# Minibinder design against a Hoeflea response regulator

A leucine set between a proline and a phenylalanine, near the start of a helix, marks the binding site on this response regulator transcription factor from Hoeflea sp. The binder is a helical miniprotein of 66 residues.

Target sequence: MQIAIVDDHPLFLDGLTALLSRIDESFEIVAFSSGTELLSSMSADTDNPVPELVISDLSMKPINGLALLSSLRAKGFDRPFILVSGVDETLSATELEASGAFAFVSKSADLPTFRDVIISALEPEPTSSKDRIRLPPGATRCSPPDYQVTTLTPRQIEIMQIIVDGGTNRDVAGKLNISENTVKSHLRQIFQVLGVNKRTSCISKARSLGLI

Starting binder: SLDPYKDFTEEEIWRVLRIFVYVKYGRSEEGIKEFEKLIKERDLDPEIKKRLEKNLEELKELAKQQ

The two are predicted to dock like this:
């Protein structure tokens, strides 16, 4: 599984490469110092595989992360794209959704937050966007964390179904063949999307929205 | 290429990434102190330690450009 990372700071690229290799040794990390380097690597003249995920800094030269995403989409790149920001940079939920990025994550986010976004981005996607569950207008999210996600994934729907049936985090981990830490990561994202902070509130909210 | 963070845990690498954020956004003294502490806290192979001390010097030079 290939992950492309793009940042114009070499020390950050080195650290992020090392981190991703620790998350999963099977990741093949390819680092680019600019968006134009990544775009050049994806030309028809190369043997380079298409990355399964792109993680890009937002504020870069000569093209920024939003311009890179737009250029990749125009070339037919359809895999997840994560924007990573500096301390003072923000995007509204509307801007993030309009960009087509999977997520927007602060560089000052804690490690569990960053890992959760990566794991979620690499989960199998449905064949069309209509299979994703979008929250109705007026659904409340928790106070903004260091990241935002816009939808629930099919895996997260499976997790909620097991929990509704009385499943523990251990039961979910066993049924889905994932670690309990991965289950906790999914639950944090589910809670954020639904605007809840407790397991019981999560179940109640999901039922009120018709998700389960 | 050589991974100078080979013996670091995920949490320790994440601290390094935060250090780069501190230096980039003008908190250079805090970032440099934290990186020095990370090197001192570990029993590193001499080759890795030398590489990380070189990275520290590069980080100090980056901080002077702020």
């Amino acid at each position: 599984m290939q992950i492309a990372i793009v940042d114009d700071h070499p020390l950050f690229l080195d650290g992020l490469t090392a981190l991703l290799s620790r998350i999963d040794e099977s990741f093949e990390i390819v680092a680019f110092s600019s968006g134009t380097e990544l775009l050049s690597s994806m030309s028809a003249d190369t043997d380079n595989p298409v990355p399964e995920l792109v993680i890009s800094d937002l504020s870069m030269k000569p093209i920024n992360g939003l311009a890179l995403l737009s250029s990749l989409r125009a070339k037919g790149f359809d895999r997840p794209f994560i924007l990573v920001s500096g301390v003072d940079e923000t995007l509204s939920a509307t801007e993030l959704e309009a960009s087509g990025a999977f997520a927007f994550v602060s560089k000052s986010a804690d490690l569990p937050t960053f890992r959760d976004v990566i794991i979620s981005a690499l989960e199998p996607e449905p064949t069309s966007s209509k299979d994703r569950i979008r929250l109705p207008p007026g659904a409340t999210r928790c106070s903004p964390p260091d990241y935002q996600v816009t939808t629930l994934t099919p895996r997260q729907i499976e997790i909620m179904q097991i929990i509704v049936d009385g499943g523990t985090n251990r039961d979910v981990a066993g049924k889905l063949n994932i670690s309990e830490n991965t289950v906790k990561s999914h639950l944090r994202q589910i809670f954020q999307v639904l605007g809840v902070n407790k397991r019981t509130s999560c179940i109640s909210k999901a039922r009120s929205l018709g998700l389960i | 290429s050589l991974d100078p963070y080979k013996d670091f845990t995920e949490e320790e690498i994440w601290r390094v990434l935060r250090i780069f954020v501190y230096v980039k956004y003008g908190r250079s003294e805090e970032g440099i102190k934290e990186f020095e502490k990370l090197i001192k806290e570990r029993d590193l192979d001499p080759e890795i330690k030398k590489r990380l001390e070189k990275n520290l010097e590069e980080l100090k030079e980056l901080a002077k450009q702020q």

The site comprises the target's helix from Pro10 to Arg22 and neighbouring stretches around Val87 and Lys107. Each round applies replacements to the working design, the best so far, and is compared with it. All structures and binding outcomes here are predictions made by computer, with nothing measured.

## Round 1: E10Q/L17V

In the binder's first helix, Glu10 touches target Leu19 and Arg22 and forms a salt bridge with Arg115, while Leu17 rests on target Phe12, Gly15 and Leu16. The variant is predicted to bind about as tightly, so the starting design stays.

Gln10 gives up the salt bridge but hydrogen-bonds to the backbone of target Arg22, and the shorter Val17 no longer reaches Leu16. These shifts may be minor, or may cancel.

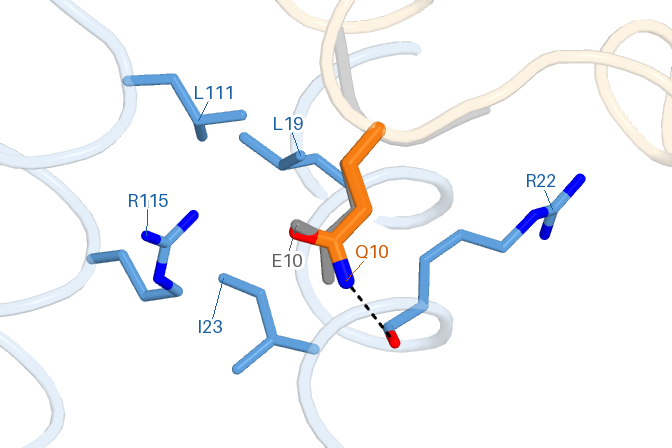
E10Q beside target Leu19, Arg22, Ile23, Leu111 and Arg115, with the old side chain gray, the new one orange and target residues blue. In every panel, a dashed line is a polar contact in that particular model; a bond that most other predictions lack is treated as absent in the text.

## Round 2: K6R/F8N

Lys6 and Phe8, in the binder's opening loop, both make backbone hydrogen bonds with target Arg22. With both replaced, predicted binding is far weaker, and the pair is dropped.

The variant has no reliable placement on the target. Arginine keeps lysine's charge, whereas asparagine removes a large nonpolar ring that may hold the loop in shape, making F8N the likelier cause.

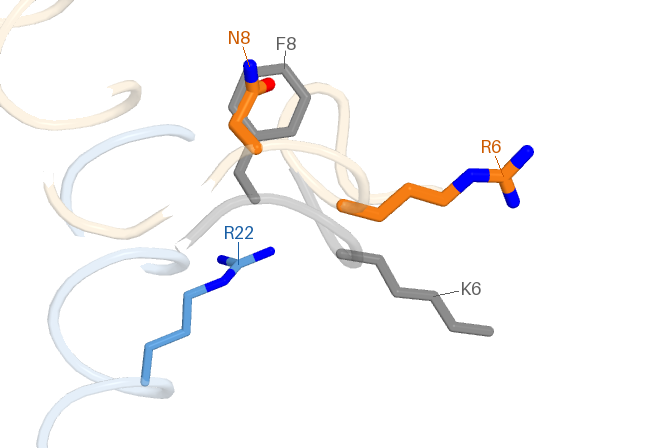
K6R/F8N with target Arg22.

## Round 3: L44V

Binder Leu44 lies in a loop and has no lasting contact with the target. The valine variant is predicted to bind more tightly and becomes the working design.

Val44 is also clear of the target. Binder Arg18 now packs against target Ser108, but the contacts do little to explain the gain.

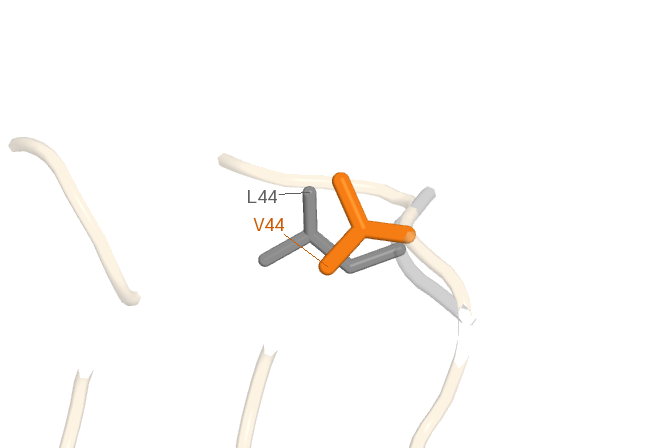
L44V, with no target residue near enough to draw.

## Round 4: D3N/N55H

Asp3, in the binder's opening loop, only grazes target Ala18, and Asn55, in its third helix, touches target Leu11. This pair is predicted to bind far more tightly, and both replacements are carried forward.

Both new residues meet target Asp14: Asn3 hydrogen-bonds to its backbone, and His55 hydrogen-bonds to the same residue while still covering Leu11. Binder Pro4 packs there too. Removing a negative charge and supplying hydrogen-bond donors plausibly suits this acidic spot, though the credit cannot be divided.

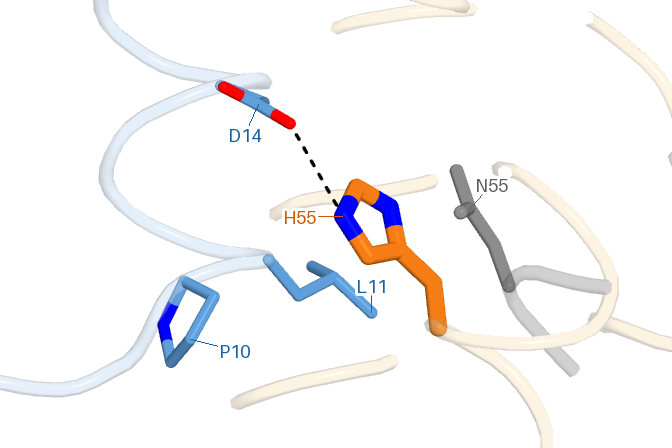
N55H with target Pro10, Leu11 and Asp14.

## Round 5: V21Q

Val21, in the binder's first helix, lies against target Lys107. Glutamine here is predicted to bind more weakly, so valine stays.

Gln21 touches the same lysine and gains nothing. A compact nonpolar group may fit the lysine's hydrocarbon stem better than a flexible amide.

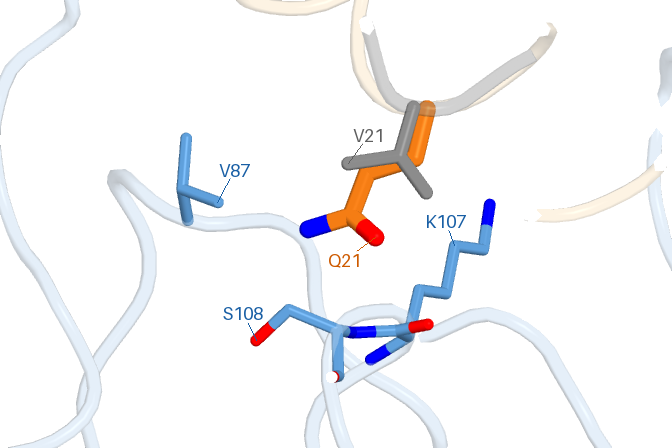
V21Q with target Val87, Lys107 and Ser108, the old binder overlaid on the new pose.

## Round 6: I13F/K24L

Along the binder's first helix, Ile13 sits on target Gly15, Ala18 and Leu19, and Lys24 touches target His9. The prediction is for far weaker binding, and neither replacement is kept.

No trustworthy pose emerges. A phenyl ring may be too bulky where the helices approach closely, but the loss of the lysine could also be responsible.

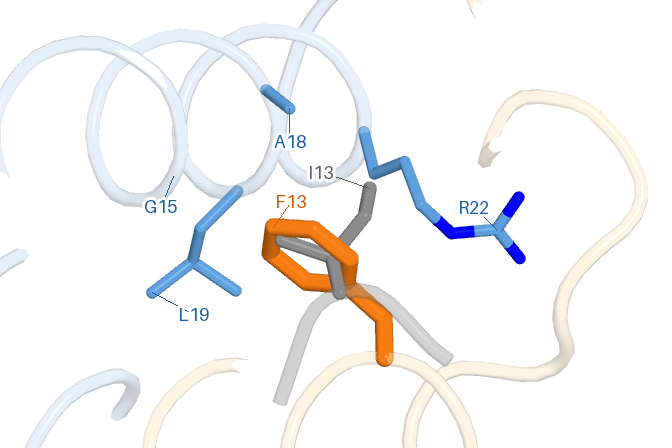
I13F with target Gly15, Ala18, Leu19 and Arg22.

## Round 7: H55F

Binder His55 covers target Leu11 and hydrogen-bonds to Asp14. With phenylalanine in its place, the design is predicted to bind far more weakly, and histidine is retained.

Phe55 scarcely reaches Leu11, and binder Asn3 and Pro4 also leave Asp14. A ring with no hydrogen-bond donor seems a poor neighbour for the aspartate.

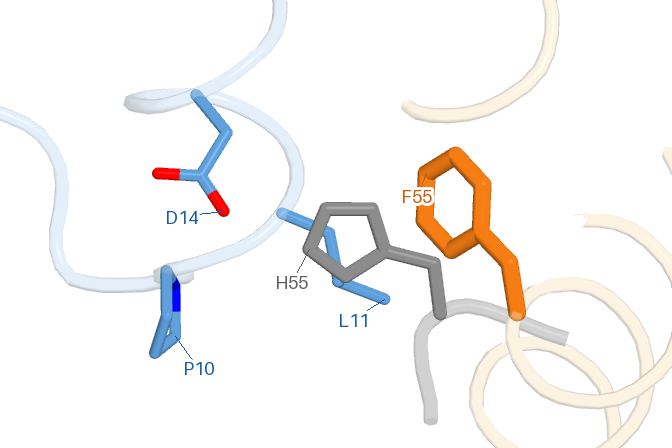
H55F with target Pro10, Leu11 and Asp14.

## Round 8: L17D/E58D

Binder Leu17 packs against target Phe12 and Gly15. Glu58, in the binder's third helix, touches target Pro10 and Leu11 and hydrogen-bonds to the Leu11 backbone. Predicted binding falls steeply, and the working design stands.

The complex cannot be modelled with confidence. Asp17 would put a charge on a nonpolar patch, and Asp58 may be too short to reach the target, so either could be costly.

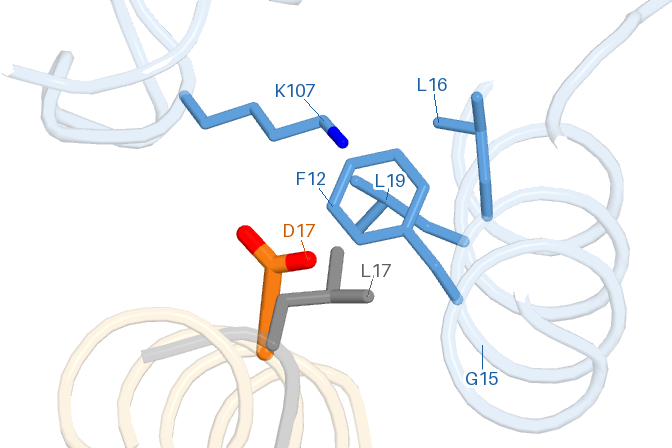
L17D with target Phe12, Gly15, Leu16, Leu19 and Lys107, the variant overlaid on the earlier pose.

## Round 9: F8K/L17F/E58D

Binder Phe8 makes a backbone hydrogen bond with target Arg22, Leu17 rests on Phe12 and Gly15, and Glu58 meets Pro10 and Leu11. The triple variant is predicted to bind much more weakly and is set aside.

Lys8 keeps the backbone bond, and Phe17 extends to target Leu16. Asp58, however, loses contact with the target, and binder Phe20 comes away from Leu11. Poorer coverage of Leu11 is a plausible cause, although no replacement is isolated.

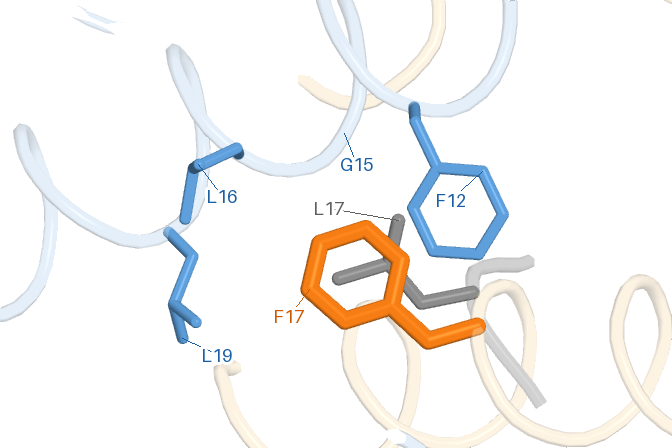
L17F with target Phe12, Gly15, Leu16 and Leu19.

## Round 10: L17H

Binder Leu17, which touches target Phe12 and Gly15, is now replaced alone. The histidine variant is predicted to bind far more weakly, so leucine remains.

His17 keeps Phe12 but trades Gly15 for target Lys107, hydrogen-bonding to its backbone. That bond apparently cannot make up for a polar ring on a nonpolar surface. Together with the valine, aspartate and phenylalanine variants, this suggests a preference for an aliphatic side chain.

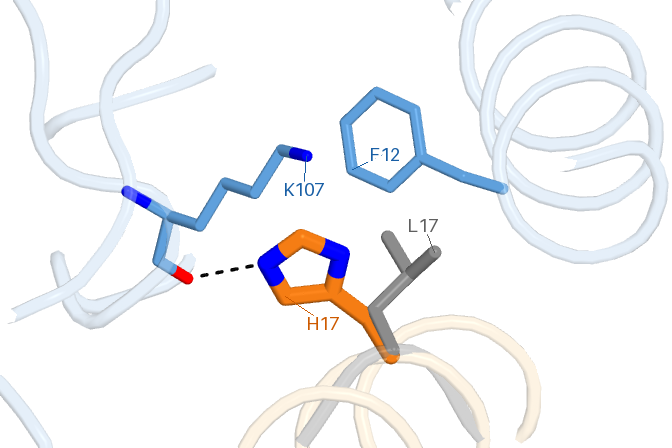
L17H with target Phe12 and Lys107, the old binder overlaid on the new pose.

## Round 11: K6R

Binder Lys6 meets target Arg22 through a backbone hydrogen bond. Predicted binding is essentially unchanged with arginine, and the working design keeps lysine.

Arg6 makes the same bond. Its tolerance here points further toward F8N as the cause in round 2, though the working design has changed since then.

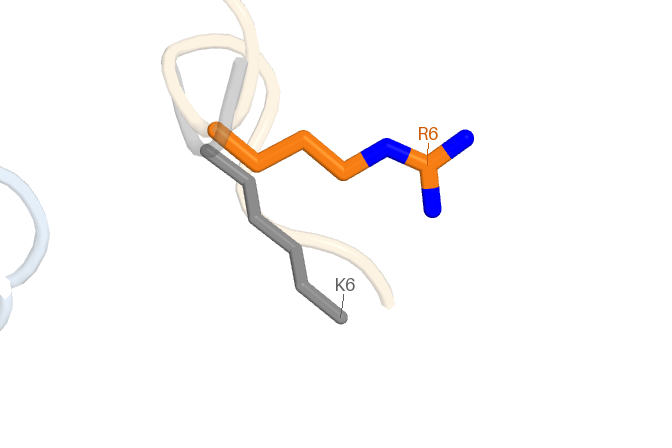
K6R, the old binder overlaid on the new pose, with no target residue near enough to draw.

## Round 12: H55L

Binder His55, which touches target Leu11 and hydrogen-bonds to Asp14, is exchanged for an aliphatic residue. The result is predicted to bind far more weakly and is discarded.

Leu55 makes no lasting target contact, and binder Asn3 and Pro4 again lose Asp14. As with phenylalanine, a purely nonpolar side chain seems to unsettle the whole cluster around the aspartate.

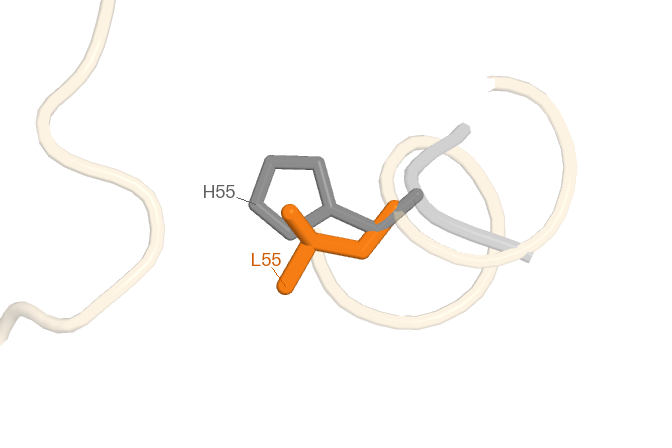
H55L, the old binder overlaid on the new pose, with no target residue near enough to draw.

## Round 13: D7E

Asp7, in the binder's opening loop, just brushes target Arg22. Glutamate makes no appreciable difference to predicted binding and is not adopted.

Glu7 has the same charge and the same marginal contact, so its extra length appears to go unused.

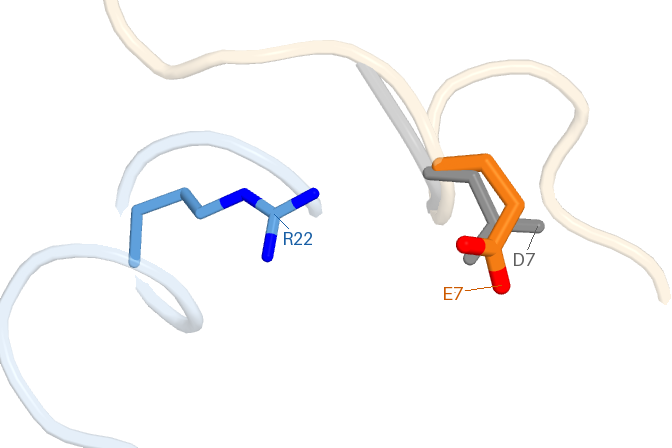
D7E with target Arg22.

## Round 14: I13V

Binder Ile13 lies over target Gly15, Ala18 and Leu19. The valine variant is predicted to bind about equally well, and isoleucine stays.

Val13 keeps these contacts, and binder Leu17 now reaches Leu19 too. A small branched side chain seems sufficient for this shallow surface.

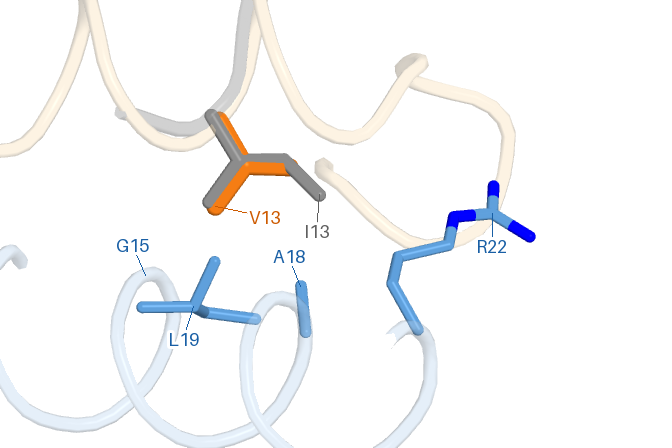
I13V with target Gly15, Ala18, Leu19 and Arg22.

## Round 15: F20V/Y25V/R51N

In the binder's first helix, Phe20 covers target His9, Leu11 and Phe12, and Tyr25 lies on target Gly86 and Val87. Binder Arg51, in the third helix, forms a salt bridge with target Asp14. Far weaker binding is predicted, and the set is rejected.

Val20 keeps only Leu11, while Val25 and Asn51 no longer hold contact with the target. The lost aromatic packing and the lost charge pair could each contribute.

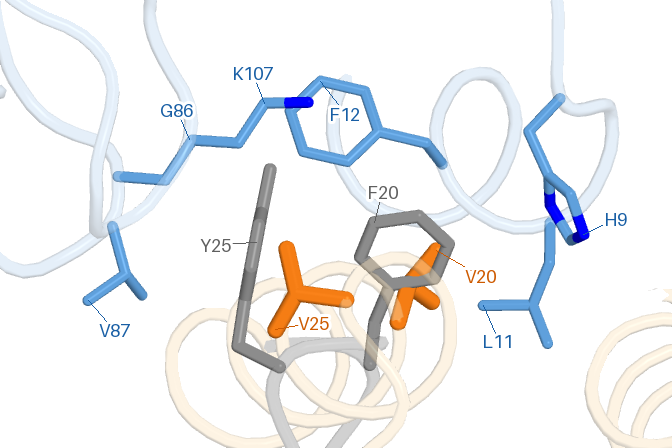
F20V/Y25V with target His9, Leu11, Phe12, Gly86, Val87 and Lys107.

## Round 16: W14G/H55W

Trp14, in the binder's first helix, packs against target Asp110, Leu111 and Phe114, while binder His55 engages Leu11 and Asp14. This variant is predicted to bind far more weakly, leaving the working design in place.

Its position on the target is uncertain. Glycine removes the side chain and tends to destabilize helices, while tryptophan may crowd the space beside Asp14. The effects cannot be separated.

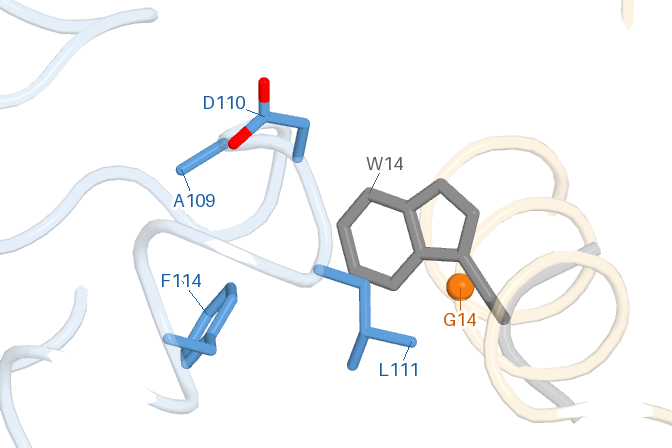
W14G with target Ala109, Asp110, Leu111 and Phe114.

## Round 17: W14Q/Y22N/L62I

Binder Trp14 rests on target Asp110, Leu111 and Phe114. Binder Tyr22, in the same helix, has no lasting target contact, and Leu62, in the third helix, grazes target His9. Together the replacements are predicted to bind more tightly, and all three enter the working design.

Gln14 packs on target Leu19 and hydrogen-bonds to the Leu111 backbone, while Asn22 and Ile62 remain peripheral. Binder His55 adds target Pro10, and binder Glu10 loses its salt bridge with Arg115. Glutamine, which suits helices better than glycine, may explain the gain, but it is not tested alone.

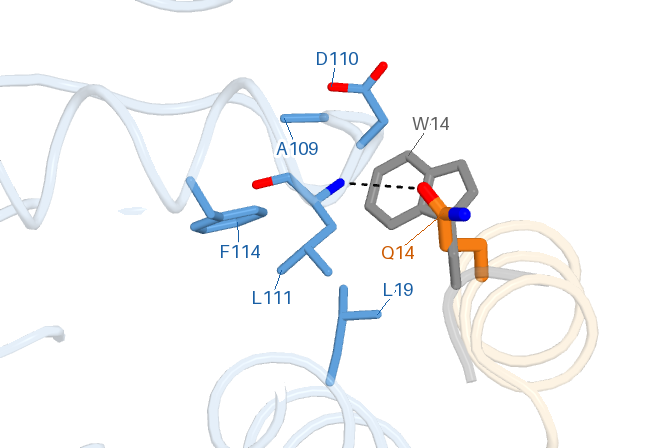
W14Q with target Leu19, Ala109, Asp110, Leu111 and Phe114.

## Round 18: E34I/H55N/A63R

Binder Glu34 and Ala63, in the second and third helices, make no lasting target contact. Binder His55 touches target Pro10 and Leu11 and hydrogen-bonds to Asp14. Predicted binding stays about level, so the working design is unchanged.

Asn55 keeps only Leu11, but binder Ile34 and Arg15 reach the target's C-terminal end, at Ile212 and, for Arg15, also Arg207. These contacts may offset the lost hydrogen bond. Alternatively, a small polar residue may suffice at position 55, with D3N supplying much of the gain in round 4.

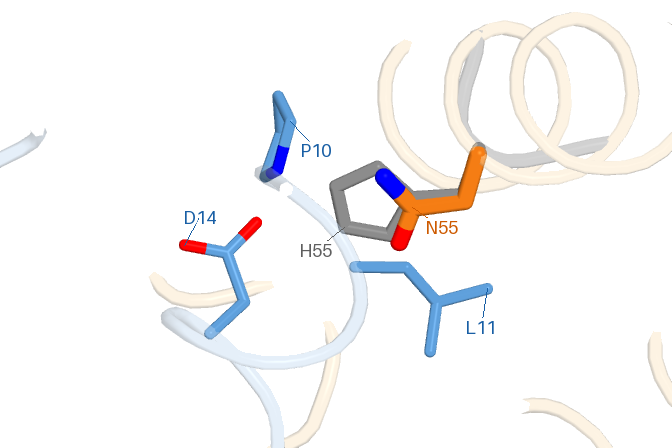
H55N with target Pro10, Leu11 and Asp14, the old binder overlaid on the new pose.

## The resulting design

The best design comes from round 17 and carries D3N/W14Q/Y22N/L44V/N55H/L62I. It is predicted to bind far more tightly than the starting binder, with a confidently modelled interface.

Final binder: SLNPYKDFTEEEIQRVLRIFVNVKYGRSEEGIKEFEKLIKERDVDPEIKKRLEKHLEELKEIAKQQ

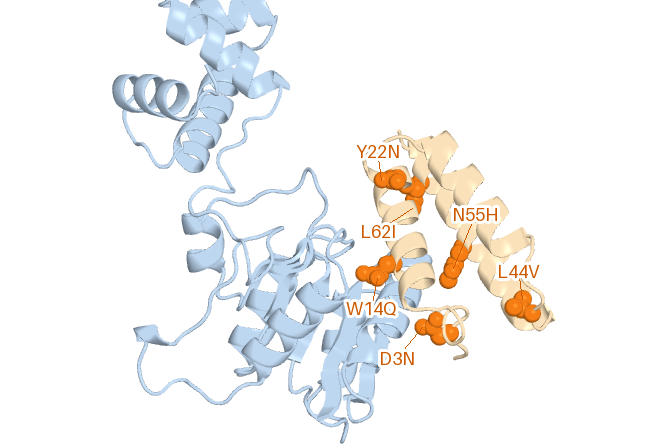
The final complex, with the target pale blue, the binder pale orange and side chains that differ from the start as orange spheres.

## What this target wants

The predictions favor a nonpolar helix face along target Leu11, Phe12, Gly15 and Leu19. That means isoleucine or valine at binder position 13, an aliphatic residue such as leucine at 17, and valine over glutamine at 21, against target Lys107. Binder Phe20, Tyr25 and Glu58 look worth keeping for their reach, as does Phe8 in the loop beside target Arg22, although each is only replaced in combination.

Around target Asp14, the predictions favor polar partners, best supplied here by binder Asn3 and His55. Near target Leu111, glutamine serves at binder position 14, so a large aromatic appears unnecessary.

The clearest things to avoid are phenylalanine or leucine at binder position 55 and histidine at 17, each predicted to weaken binding greatly on its own. Aspartate or phenylalanine at 17, phenylalanine at 13 and glycine at 14 are also suspect, on the weaker evidence of combined replacements.